Scientist: The target is an FCP1 homology domain-containing protein from Eubacteriales: MLEPKEVNLSPMPKTWILDLDGTIVVHDGPYILGHDKFLPGAKEFLDGISEDDMIIFLTARGEWEKEHTLRFLKENHVRYDHIIFGAGQGERVLINDNKPDGLVTAVAVNTTRDKFCQTKFQTDYNLGTRFD

The starting minibinder is: NKNLQRAYALVIMLNYEGYSPKKIIKRAKKAIKKAKKALEDDPDDDSLKKLLEALEHLLKQVEKKKEEGKSVKDLAKAFKEKLDEIKKNQ

This is the structural model for those sequences.
């Protein structure tokens, strides 16, 4: 699959569920580089997420990586509400019901490892608020 | 604009049966607080003044509907129309 160029979202507060390795930071950076490093564009994306939105990191990093990971996020002033360590190596499956009027709420983007998401997420003020 | 986006989110909340009037009132008060703070930073922003007025009017309407035990859903269309007008003139 291809990464979409644009995704239109409603004005409702979002929950962002983000991987770390290969998605936000260079995959295995601590092993390969001796430290974590943001992918180009990733820090800017995180900084631009509305204060009304929730941020959840879901990572396969384990207990031995936890202290370094938390320190990296803190030192770089990354806002997040939750971080979940120990995710499995397989698919991450999101199941969510649509709103009663049909607004789609399950959104997923697959990116290429070590190329930060280039999808433009934009608010469509008519999405979820049309009356006919 | 974050303030306008918060207001549009209220339109969705008004239109859904799953949102209690209490939750809508809480979110409307938050939107009003944020809009007032933004207006302190830019007192001459006419669009923001109109948004704040619309939000305060909506809050009173929701409180009245809640007190009367009536649905707030019929407020959604008129509120969205007001927001669309404000957005067009921004």
């Amino acid at each position: 699959m291809l990464e979409p160029k644009e995704v239109n979202l409603s004005p409702m507060p979002k929950t962002w569920i983000l991987d770390l390795d290969g998605t936000i930071v260079v995959h295995d950076g601590p092993y390969i580089l001796g430290h974590d490093k943001f992918l180009p564009g990733a820090k800017e994306f995180l900084d631009g997420i509305s204060e009304d939105d929730m941020i959840i990191f879901l990572t396969a990093r384990g207990e031995w990586e936890k202290e370094h990971t938390l320190r990296f996020l803190k030192e770089n002033h990354v806002r997040y509400d939750h971080i979940i360590f120990g995710a499995g190596q397989g698919e991450r499956v999101l199941i969510n019901d649509n709103k009663p009027d049909g607004l789609v709420t399950a959104v997923a983007v697959n990116t290429t490892r070590d190329k930060f998401c280039q999808t433009k997420f934009q608010t469509d003020y008519n999405l979820g608020t049309r009356f006919d | 604009n974050k303030n306008l986006q918060r207001a549009y989110a209220l339109v969705i909340m008004l239109n859904y049966e799953g949102y209690s009037p209490k939750k809508i009132i809480k979110r409307a008060k938050k939107a009003i607080k944020k809009a007032k703070k933004a207006l302190e930073d830019d007192p001459d922003d006419d669009s923001l003044k109109k948004l704040l007025e619309a939000l305060e009017h909506l809050l009173k309407q929701v409180e009245k509907k809640k007190e009367e035990g009536k649905s707030v859903k019929d407020l959604a269309k008129a509120f969205k129309e007001k927001l669309d007008e404000i957005k067009k003139n921004q």

Colleague: All structures and outcomes here come from computation rather than measurement.

Scientist: The first candidate is I12→A + K77→I. Binder I12, in helix 1, rests against target P11, M12, G128 and T129, and binder K77, in helix 4, against target F131. How does it fare?

Colleague: Better than the start, by prediction, so it becomes the parent. A12 keeps target M12 and G128. Binder A9 loses target M12, but binder N15 gains a hydrogen bond to the target's G128 backbone, and binder Y16 reaches target M12 and L103. A smaller residue may let the helix settle closer, though either swap could be responsible.

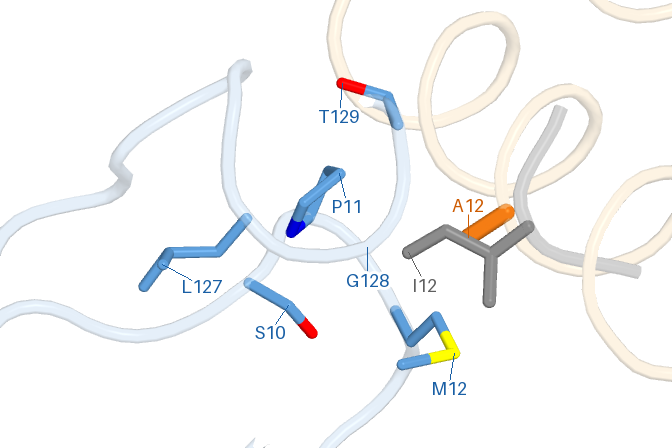
I12→A beside target P11, M12, G128 and T129, with the old side chain gray, the new one orange and the target blue. These views use one predicted model apiece and draw its polar contacts as dashes; the discussion ignores those that don't recur across predictions.

Scientist: Binder I77 also lies against target F131. Does reverting it, I77→K, leave binding unchanged?

Colleague: Yes, predicted binding is about the same, and the parent keeps I77. Lysine still meets F131, probably through its hydrocarbon stem. That points to I12→A as the source of the earlier gain.

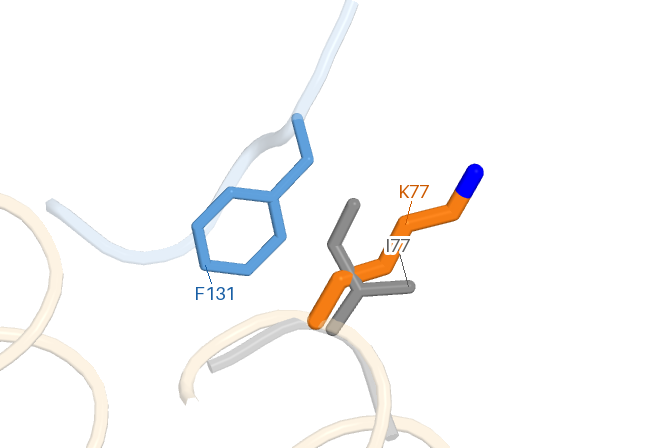
I77→K beside target F131.

Scientist: Binder A76 touches that same ring. After A76→L, does binding go down?

Colleague: No, it is predicted to rise sharply, and this becomes the parent. L76 keeps target F131, while binder N15 adds a hydrogen bond to the target's R130 backbone and binder M13 meets target M12. Binder K2 replaces K34 in pairing with target E51. Leucine probably fills the space around the ring more completely.

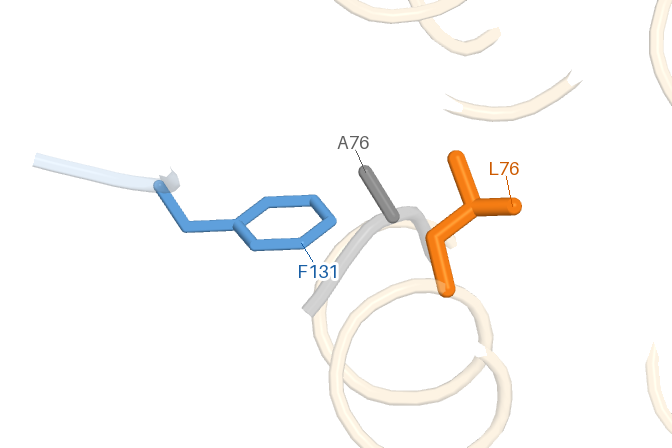
A76→L beside target F131.

Scientist: Binder R6 forms salt bridges with target E51 and D52, and binder M13 leans on target M12. Does R6→N + M13→W make a weaker binder?

Colleague: Yes, much weaker in the prediction. N6 only hydrogen-bonds to target D52, and W13 hardly grazes target M12, although binder A9 regains that contact. Lost charge pairing or a poorly fitting bulky ring could each be the cause.

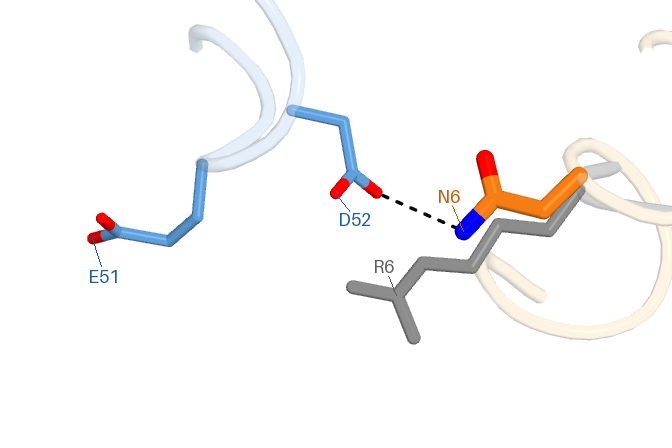
R6→N beside target E51 and D52.

Scientist: Binder Q5 touches target P11 and Y125 and hydrogen-bonds to the P11 backbone. Binder Y16 nestles among target M12, K99, P100, D101, L103 and G128, hydrogen-bonding to D101. Is Q5→T + Y16→D an improvement?

Colleague: No, it is a large predicted step backward. T5 keeps both neighbours but bonds to target Y125 instead. D16 retains only target K99, with a salt bridge. Losing the ring's broad contact is a plausible cause, but the swaps aren't separated.

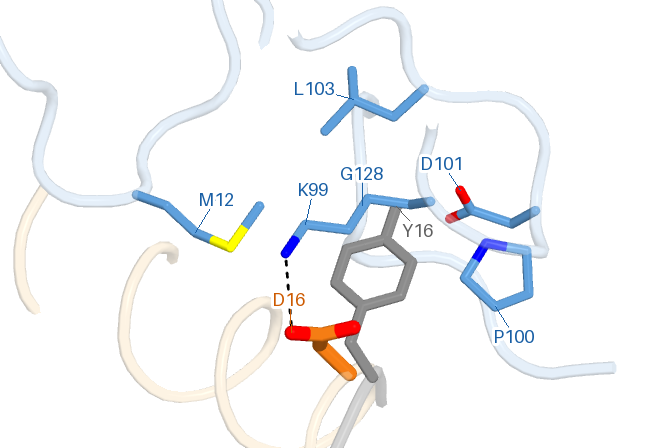
Y16→D among target M12, K99, P100, D101, L103 and G128.

Scientist: Binder K34, in helix 2, now pairs with target D52, and binder I77 covers target F131. How does K34→L + I77→T compare with the parent?

Colleague: It is predicted to fare far worse, with no reliable placement on the target to show new contacts. Leucine cannot form a salt bridge, and threonine offers less nonpolar surface than isoleucine, so either might matter.

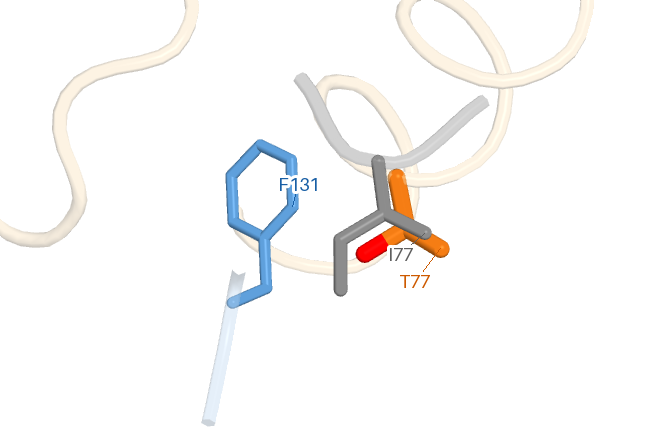
I77→T beside target F131, overlaid on the parent's pose.

Scientist: Binder N15 bonds to the target backbone at G128 and R130 and touches target F131, which binder loop residue Y19 just brushes. Does N15→D + Y19→R leave binding unchanged?

Colleague: No, predicted binding drops steeply, and the bound arrangement is uncertain. Aspartate lacks the amide with which asparagine donates hydrogen bonds, which may undo those backbone links. The arginine could also contribute.

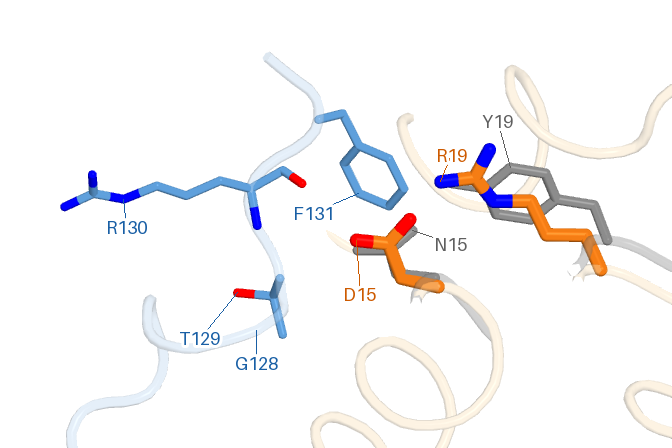
N15→D + Y19→R near target G128, T129, R130 and F131.

Scientist: Back to binder Y16, in its niche around target K99, P100 and D101. After Y16→E alone, does binding go down?

Colleague: Yes, a long way in the model. E16 keeps only target K99, forming a salt bridge, and binder Q5 gains a hydrogen bond to target T123. A charge pair apparently cannot replace tyrosine's fit, and target D101 may repel an acid.

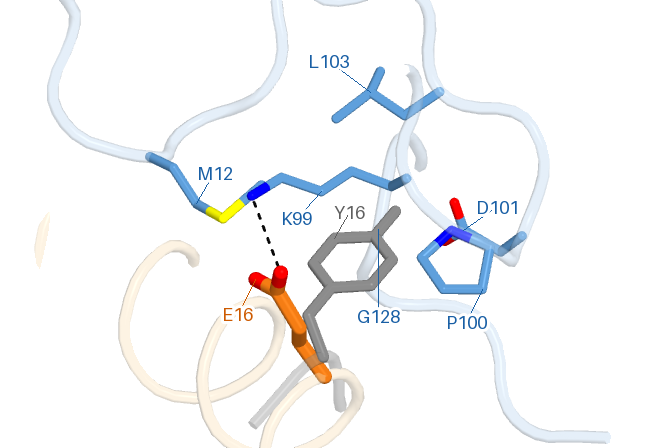
Y16→E among target M12, K99, P100, D101, L103 and G128.

Scientist: Y16→F keeps the ring and removes the hydroxyl from the residue that bonds to target D101. Is that a weaker binder?

Colleague: Yes, it is expected to be far weaker, and no convincing complex emerges. The hydroxyl therefore seems important, probably because its hydrogen bond anchors the ring.

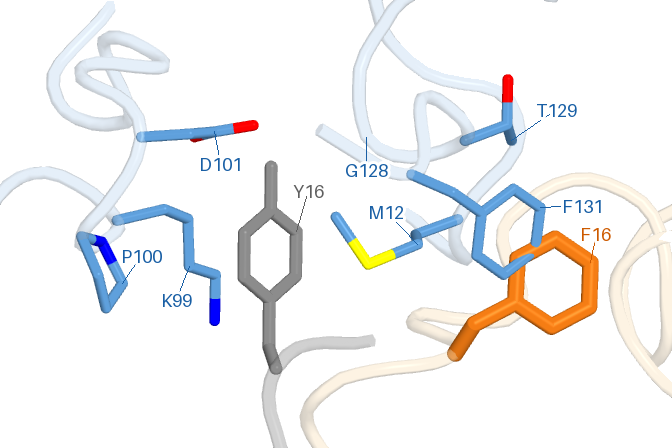
Y16→F overlaid on the parent's pose, near target M12, K99, P100 and D101.

Scientist: Binder A12 sits against target M12 and G128, and binder I77 against target F131. Is restoring the original residues, A12→I + I77→K, an improvement?

Colleague: No, it is a large computed setback. K77 still meets F131 and I12 adds target P11 and T129, yet binder N15 loses its bond to target R130. Since I77→K alone is neutral in an earlier parent, isoleucine is the likelier culprit, perhaps propping the helix away. Touching more residues need not mean fitting better.

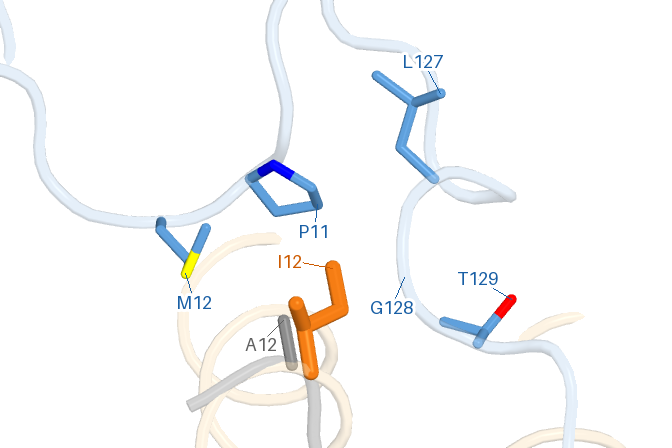
A12→I beside target P11, M12, L127, G128 and T129.

Scientist: How does Y16→L fare, with an aliphatic side chain where tyrosine spans target M12, P100 and D101?

Colleague: Far worse by prediction, without a dependable pose. Leucine has neither the flat ring nor the hydroxyl, so hydrophobicity alone appears insufficient here.

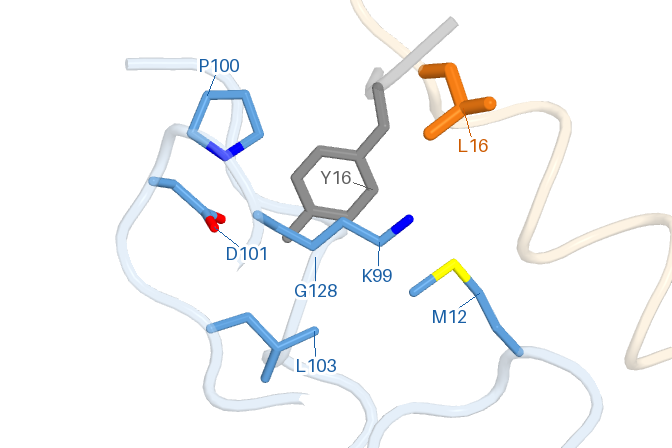
Y16→L overlaid on the parent's pose, near target M12, K99, P100 and D101.

Scientist: Binder E53, in helix 3, has no lasting contact with the target. Does E53→D leave binding unchanged?

Colleague: Yes, essentially unchanged in the prediction, so the parent stays. D53 doesn't engage the target either, and shortening an acid outside the interface probably matters little.

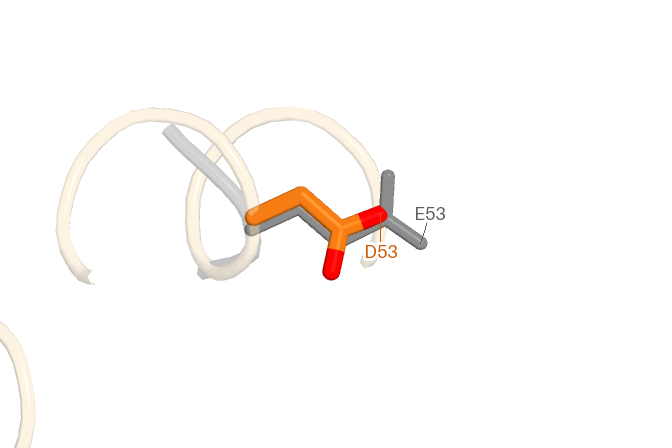
E53→D, with no target residue near enough to draw.

Scientist: Binder K65, on the same helix, also lacks a steady target partner. After K65→A, does binding go down?

Colleague: No, predicted binding stays about level, and the parent keeps K65. Alanine likewise stays clear of the target, suggesting that this charge contributes little to binding.

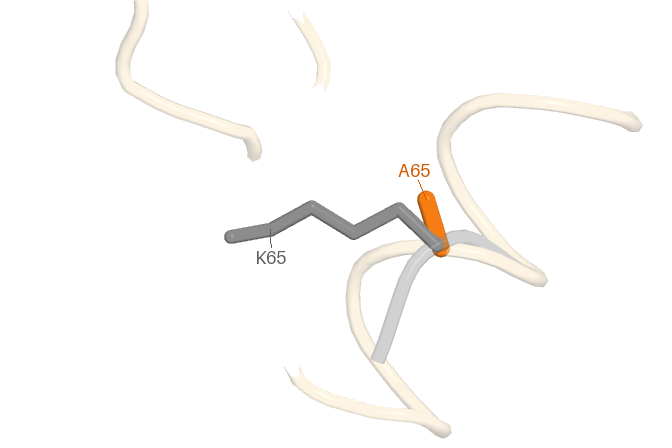
K65→A, with no target residue within drawing range.

Scientist: Binder V11, in helix 1, presses against target T129 and F131. Does V11→A weaken the binder?

Colleague: Yes, the predicted loss is large, and the binder cannot be placed with confidence. Valine's branches probably support F131 alongside helix 4. Trimming to alanine thus seems to suit position 12 but not its neighbour.

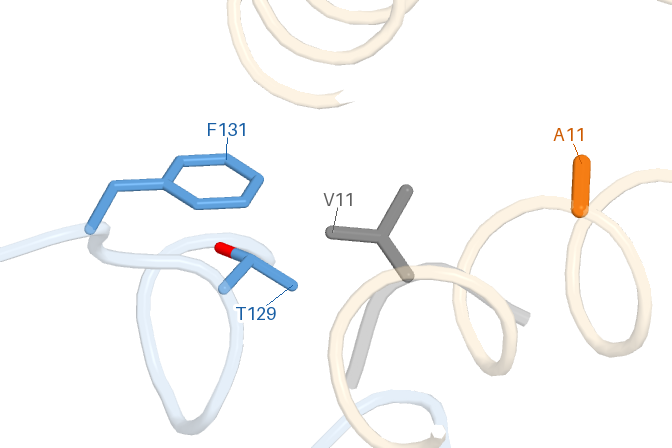
V11→A beside target T129 and F131, overlaid on the parent's pose.

Scientist: Binder K2, at the start of helix 1, forms a salt bridge with target E51. Is K2→E an improvement?

Colleague: Yes, a predicted improvement, and it becomes the parent. E2 hydrogen-bonds to target S50 and the E51 backbone. Binder Q5 gains a bond to target T123, while binder R6 loses its packing against target D52 but keeps the salt bridge. The new bonds may help, but E2 sits near the like charges of E51 and D52, so the contacts don't fully explain the gain.

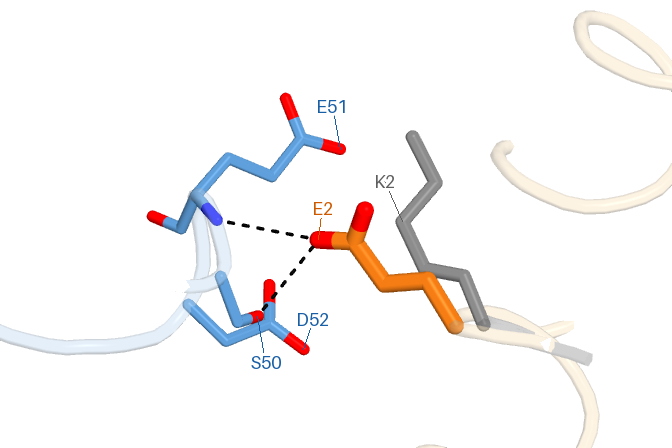
K2→E beside target S50, E51 and D52.

Scientist: Binder K80, in helix 4, lies along target T129 and F131. How does K80→Q fare against this parent?

Colleague: Much worse, as modelled. Q80 touches target T129 and hydrogen-bonds to its backbone and side chain, but leaves F131. Lysine's long stem against the ring, or possibly its charge, seems worth more than those bonds.

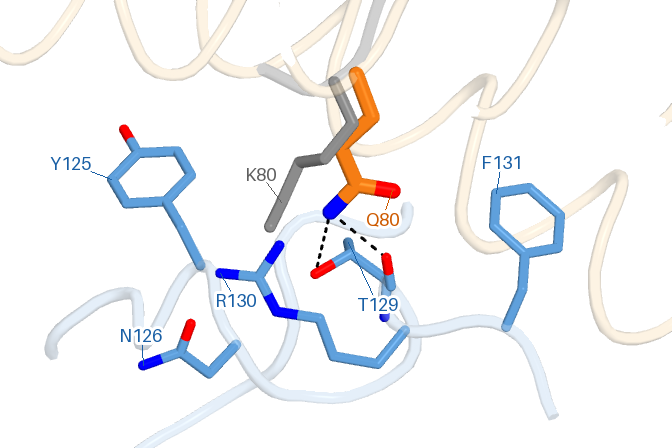
K80→Q near target Y125, N126, T129, R130 and F131.

Scientist: Binder A12 and Y16 both touch target M12 and G128, with Y16 also bonding to target D101. Does A12→T + Y16→E leave binding unchanged?

Colleague: No, predicted binding falls heavily, leaving no trustworthy pose. Y16→E is already very costly alone and could account for this, so threonine's effect is unknown.

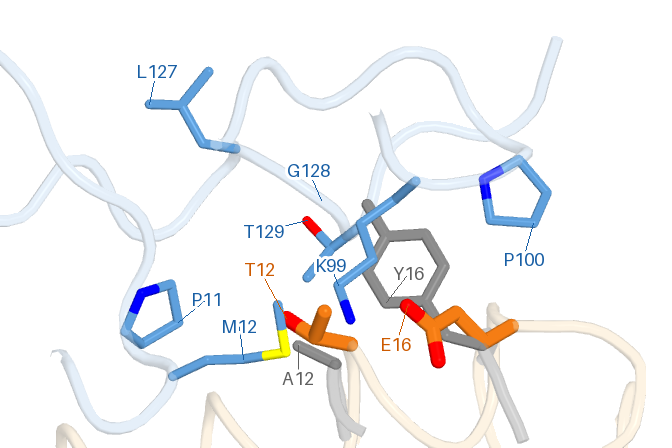
A12→T + Y16→E near target P11, M12, K99, P100 and G128.

Scientist: Which candidate is best overall?

Colleague: The one carrying K2→E + I12→A + A76→L + K77→I. It is predicted to bind far better than the start, with a confidently modelled interface: NENLQRAYALVAMLNYEGYSPKKIIKRAKKAIKKAKKALEDDPDDDSLKKLLEALEHLLKQVEKKKEEGKSVKDLLIAFKEKLDEIKKNQ

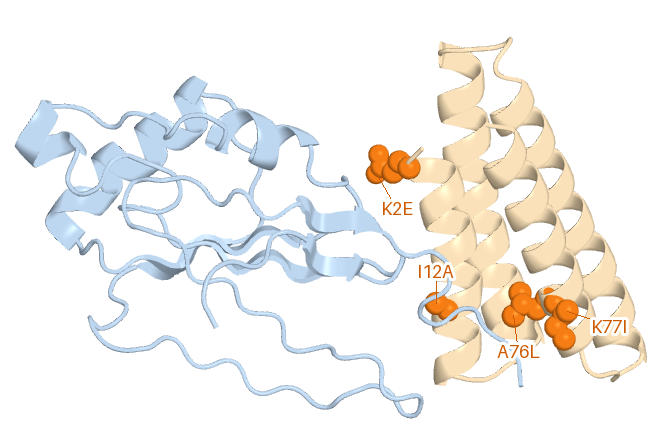
The final complex, with the target pale blue, the binder pale orange and side chains that differ from the start as orange spheres.

Scientist: What does this target want from a binder?

Colleague: The predictions favor a nonpolar cradle for target F131, built from binder V11, L76 and the stem of K80, with isoleucine or, in an earlier parent, lysine at 77. Along binder helix 1, they favor a small residue at 12, probably asparagine at 15 to bond with the target backbone, and tyrosine at 16 for both its ring and its bond to target D101.

Near target S50, E51 and D52, they prefer glutamate to lysine at binder position 2. Binder R6 and K34 supply salt bridges there and look worth keeping, as do binder Q5 and M13 on target P11 and M12, though these change only in paired swaps. Binder positions 53 and 65 tolerate the swaps tried.

The predictions argue against replacing binder Y16, shrinking V11, probably adding bulk at 12, and trading contact with target F131 for extra hydrogen bonds.